The target is an ABM domain-containing protein.

Target sequence: MTDEHPQIVTIFRSRLRPDAEANGYSAMADRMEERARTMPGFREIKTYTAADGERVSIVVFDNRTDHDRWRADPEHRRAQQLGRTDFYSEYSVTVCEQVRHHGFRHVPEPVSAPAPVNDGPDTARDEA

Starting binder sequence: EVYEDENMISYKVGNIELVLYITKDKYYAELLVYKDPNDDDDYDPYLYKISKSLFDYLKSEILKQQ

The predicted pose of the binder on its target:
């Protein structure tokens, strides 16, 4: 069996305590995102907030080694401690190996092409 | 095994790690129970707010393990 280095997808679900913002949650979260972006193997981070207030962060690293390095990072480890003492009322972490990735992007049809400068026999023109 | 940095000191034996740290003048002891001793990122945390005197005692005991 050949070595396989799947990307690692982390799903972090949480709910904030009412005083999390007053305790500096947003500043710490911004710092951690900035730091994650500098780690080897970082691919992406995206955070969503549901209508009921639950937050979900999705973080992707190139492989298990780079993911583990991020998890062991001292500043990240400190942020996790503050999360438990000051920021979250609850959270869960799910770490997954990416089995498959596929995407779709709609490329809008052109609504109209620029008209060629004047080269056809004309029918009526709309004048404003 | 003892680990120390500017924010914490810890002692890990087998699948259990005791971590001591301070936030905003509150003292904490946290037990991290690892589900697989060979997998450092899958653990259950058990957090305890403790007195300064207990914190200082535990810290001195950890430092004796070096």

All structures and binding effects described here were computed rather than measured.

Round 1 scored Asn7Asp/Pro45Val against the starting binder, the initial working design, and its predicted binding was worse. Binder position 7, in a loop, still lay against the target's Arg78, and position 45, on the fifth strand, against its Arg84. The binder's Tyr43 even gained a hydrogen bond to the target's Arg71. These contacts did not explain the decline, and the pair was dropped.

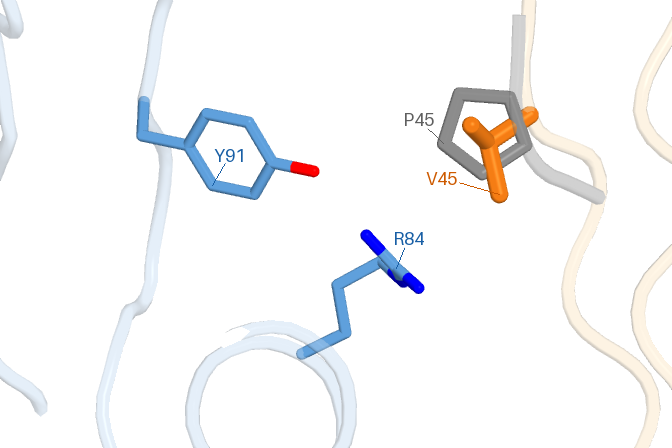
Pro45Val beside target Arg84 and Tyr91, with the old side chain in gray, the new one in orange and target residues in blue. These views use one predicted model apiece and draw its polar contacts as dashes; the text goes by what most predictions agree on, which may be fewer bonds.

In round 2, the binder with Met8Val/Ser53Glu was expected to bind far less avidly than the working design. Met8, on the binder's second strand, had rested on the target's Arg77, whereas Ser53, in its helix, had no consistent contact. The variant could not be placed reliably on the target. A short, branched valine may have lacked methionine's reach, although the two mutations were not separated.

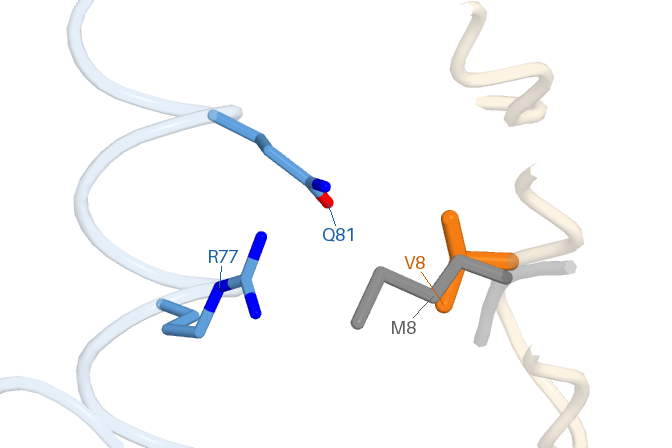
Met8Val with target Arg77 and Gln81.

Round 3's Tyr3Trp/Tyr28Phe variant looked, in the model, like a far worse binder, with no dependable docking position. Tyr3, on the binder's first strand, had grazed the target's Pro74, and Tyr28, on the fourth, had leaned on its Thr85. Both sites stayed aromatic, so the larger ring at 3 or the missing hydroxyl at 28 could have been responsible.

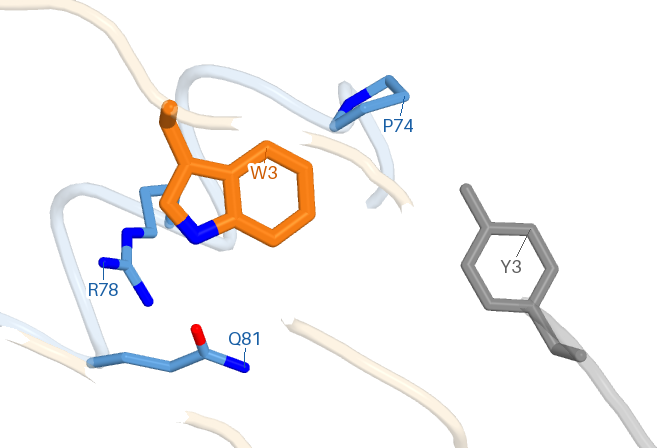
Tyr3Trp, laid onto the earlier design's pose, with target Pro74, Arg78 and Gln81.

Round 4 scored Met8Phe/Pro45Leu, and its predicted binding was better. Where methionine had reached only Arg77, Phe8 spread across Pro74, Arg77 and Gln81 of a target helix. A flat ring suits such a surface, since it can lie against proline and the long stems of arginine and glutamine. Leu45 stayed against Arg84, and the binder's Tyr3 settled onto Pro74. Meanwhile, binder Glu30 lost its packing on Arg84, though not its salt bridge, and binder Leu47 drew back from Arg84 and Thr85. The broader contact at position 8 was a plausible source of the gain, but neither mutation was tested alone. Both entered the working design.

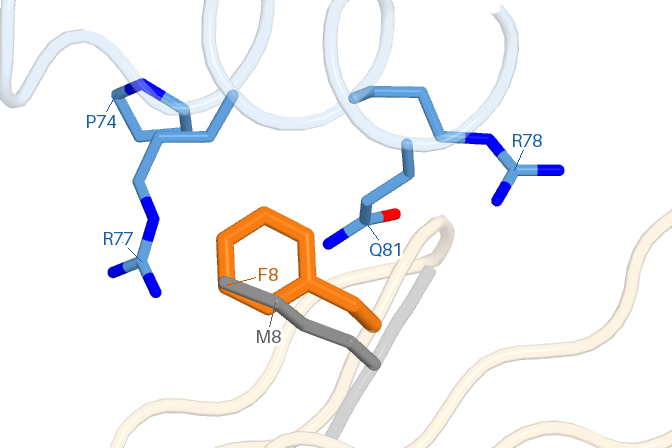
Met8Phe with target Pro74, Arg77, Arg78 and Gln81.

In round 5, the binder with Asp41Glu/Tyr43Glu was predicted to bind much less avidly than the new working design. From a binder loop, Asp41 had formed salt bridges with the target's Arg64 and Arg71, hydrogen-bonded to His67 and nestled against His67 and Val95, despite the like charge of nearby Asp68. Binder Tyr43 had both packed against and hydrogen-bonded to Arg71. No credible complex emerged for the variant, so extra negative charge evidently did not make up for a longer acid at 41 and a lost ring at 43.

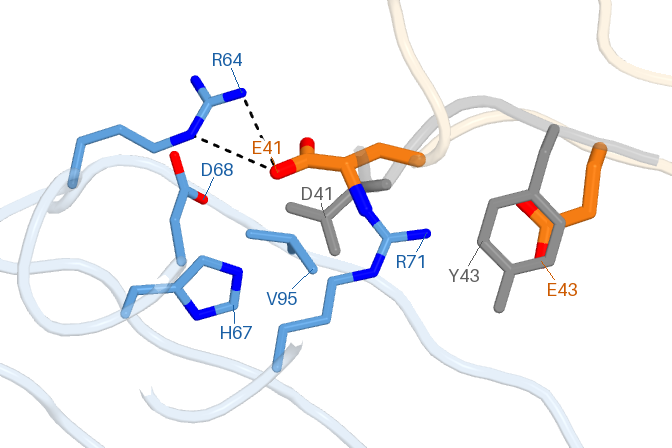
Asp41Glu/Tyr43Glu with target Arg64, His67, Asp68, Arg71 and Val95.

Round 6's Asp41Glu/Leu47Met variant looked like a far worse binder in the prediction, and its placement was also uncertain. Leu47, on the fifth strand, had only brushed the target's Arg84, which cast suspicion on the mutation shared with round 5. Glutamate keeps aspartate's charge but carries it one carbon further out, perhaps too far for such a closely fitted site.

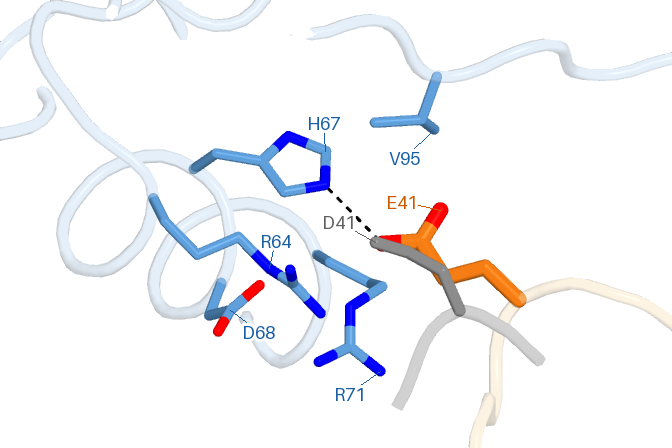
Asp41Glu with target Arg64, His67, Asp68, Arg71 and Val95.

Round 7 scored Asp5Asn/Asn7Asp, and its computed binding was better. The contacts did not show why: binder position 5 still only skimmed the target's Pro74, and position 7 still rested on Arg78. The swap moved a negative charge next to that arginine, which may have helped, although no salt bridge appeared. Asn7Asp had also been part of the unfavorable pair in round 1, so either its companion mutation or the surrounding sequence mattered. Both mutations were carried forward.

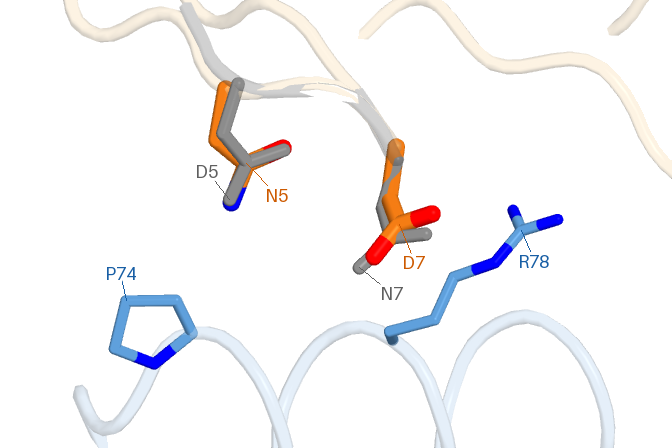
Asp5Asn/Asn7Asp with target Pro74 and Arg78.

In round 8, the binder with Phe8Leu/Asp39Ala was expected to bind far less avidly, and it found no convincing position on the target. Leucine removed the ring that had covered the target's Pro74, Arg77 and Gln81, while alanine removed the loop carboxylate that had paired with its Arg64. Either loss could have accounted for the result.

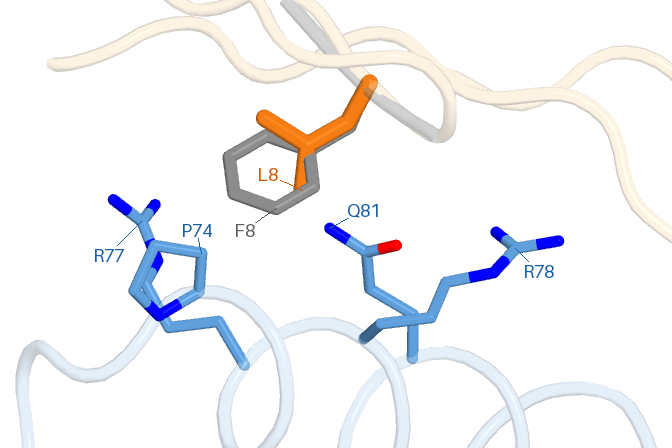
Phe8Leu, laid onto the earlier design's pose, with target Pro74, Arg77, Arg78 and Gln81.

Round 9's Phe8Ile variant looked, by computation, like a far worse binder, again without a trustworthy pose. This single mutation showed that hydrophobicity alone was not enough at binder position 8. Isoleucine branches close to the backbone and probably could not span Pro74, Arg77 and Gln81 as the ring had.

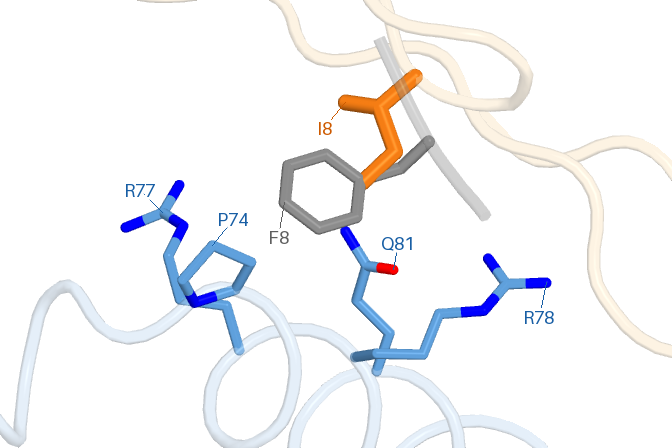
Phe8Ile with target Pro74, Arg77, Arg78 and Gln81.

Round 10 scored Phe8Glu/Glu30Asp, and its predicted binding was far worse. Glu8 made a salt bridge with the target's Arg77 and a hydrogen bond to Gln81, and Asp30, on the fourth strand, preserved the salt bridge to Arg84. However, the ring's packing was gone, binder Glu17 lost its own bridge to Arg77, and binder Tyr3 and Thr23 lost their packing on Pro74 and Thr85, respectively. Glu8 may merely have taken over Glu17's partner, a reminder that a new polar contact need not be a net gain.

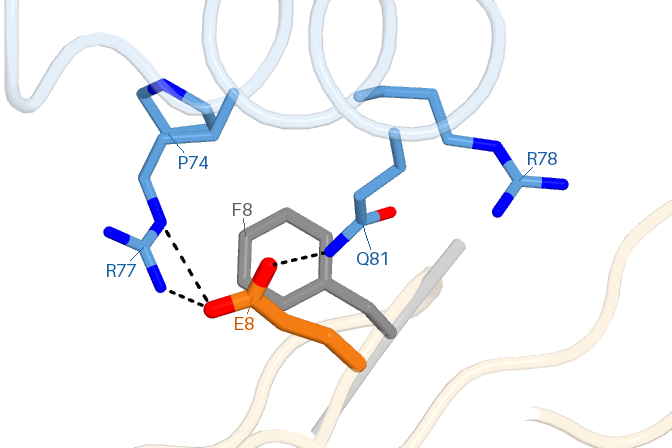
Phe8Glu with target Pro74, Arg77, Arg78 and Gln81.

In round 11, the binder with Tyr21Lys/Glu30Ile was modelled as binding much less avidly and could not be docked with any certainty. Tyr21, on the binder's third strand, had lain across the target's Gln81 and Thr85. Lysine replaced that ring with a positive charge near an arginine-rich helix, while isoleucine removed the acid that had paired with Arg84. Both mutations plausibly worked against the target's charge.

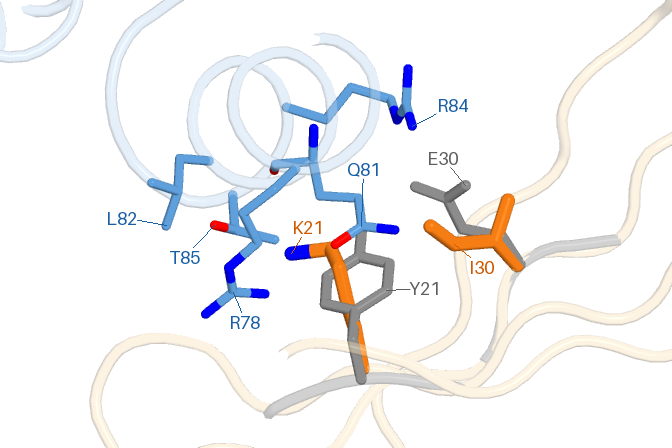
Tyr21Lys/Glu30Ile, laid onto the earlier design's pose, with target Arg78, Gln81, Leu82, Arg84 and Thr85.

Round 12's Tyr21Asp/Glu30Asp variant looked like a far worse binder in the model, with its binding mode unresolved. Asp30 had been able to reach the target's Arg84 in round 10, so the lost tyrosine was a likely contributor, though the shorter acid could also have had a cost. Neither charge at position 21 had fared well, consistent with a need for ring packing on Gln81 and Thr85.

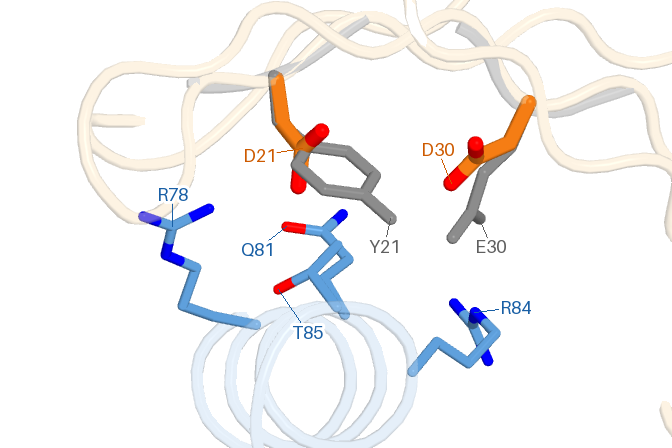
Tyr21Asp/Glu30Asp with target Arg78, Gln81, Arg84 and Thr85.

Round 13 scored Tyr28Thr/Glu30Gln, and its computed binding was far worse. The binder adopted a different pose, in which Thr28 had no lasting contact and Gln30 hydrogen-bonded to the target's Arg77 and the backbone of Ala72. Giving up both the ring on Thr85 and the charge opposite Arg84 apparently left too little to hold the original arrangement.

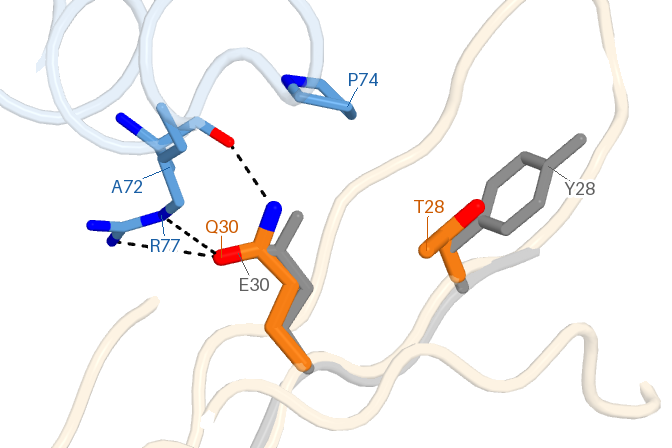
Tyr28Thr/Glu30Gln, with the old binder laid onto the new pose, near target Ala72, Pro74 and Arg77.

In round 14, the binder with Asp40Gly was expected to bind more avidly than the working design. Asp40, in the loop between binder Asp39 and Asp41, had packed against the target's Arg71 without forming a salt bridge. Gly40 instead hydrogen-bonded to that arginine through its backbone. Glycine permits backbone angles that other residues resist, which may have let the loop turn toward Arg71, and it may also have eased repulsion among the neighboring acids. The mutation joined the working design.

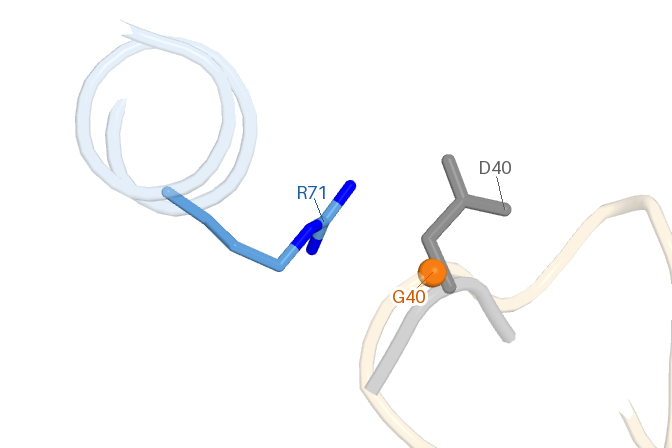
Asp40Gly with target Arg71.

Round 15's Glu30Lys variant looked, in the prediction, like a far worse binder, and no reliable pose was found. Glu30 had formed a salt bridge with the target's Arg84, so reversing its charge presumably turned an attraction into a repulsion.

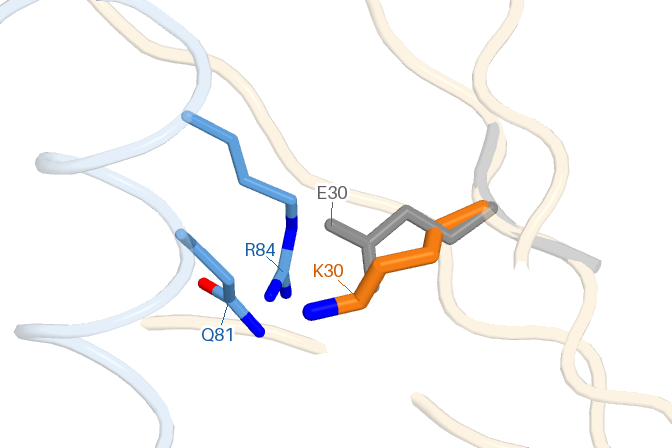
Glu30Lys, laid onto the earlier design's pose, with target Gln81 and Arg84.

Round 16 scored Glu30Thr, and its predicted binding was far worse. Thr30 hydrogen-bonded to the target's Gln81 instead of pairing with Arg84, and other contacts shifted. Binder Phe8 gained Arg78 but lost Pro74, Tyr21 gained Leu82, Thr23 traded its packing on Leu82 for a hydrogen bond to Asp86, and Ile22 lost its backbone hydrogen bond to Arg78. Because even a neutral replacement was costly, the salt bridge itself seemed to help hold the binder in place.

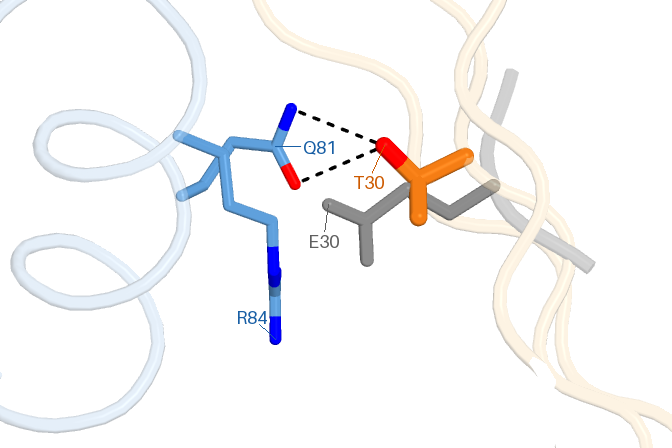
Glu30Thr with target Gln81 and Arg84.

The best design overall was the working design from round 14, carrying Asp5Asn/Asn7Asp/Met8Phe/Asp40Gly/Pro45Leu. It was predicted to bind far better than the starting binder, with a confidently modelled interface.

Final binder sequence: EVYENEDFISYKVGNIELVLYITKDKYYAELLVYKDPNDGDDYDLYLYKISKSLFDYLKSEILKQQ

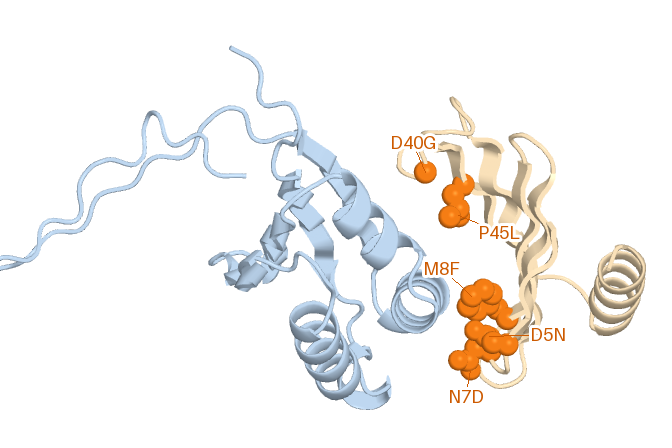
The whole final complex, with the target in pale blue, the binder in pale orange and the side chains that differ from the start as orange spheres.

Against this largely helical, arginine-rich surface, the predictions favored a binder that combined aromatic packing with precisely placed acids. The clearest preferences were for phenylalanine at binder position 8, over the target's Pro74, Arg77 and Gln81; glutamate at 30, opposite Arg84; and glycine at 40, offering its backbone to Arg71. Paired mutations gave less direct support for tyrosines at 21 and 28 against Thr85, tyrosine at 3 and leucine at 45, and aspartates at 7, 39 and 41, with Asp41 bridging Arg64 and Arg71. The binder's Glu17, Ile22, Thr23 and Lys24 also held contacts, to Arg77, Arg78, Leu82 and Thr85, and Asn23 and Asp86, respectively, but were never varied. The predictions disfavored exchanging the interface rings for smaller or charged side chains, neutralizing or reversing the charge at 30, and, probably, lengthening the acid at 41.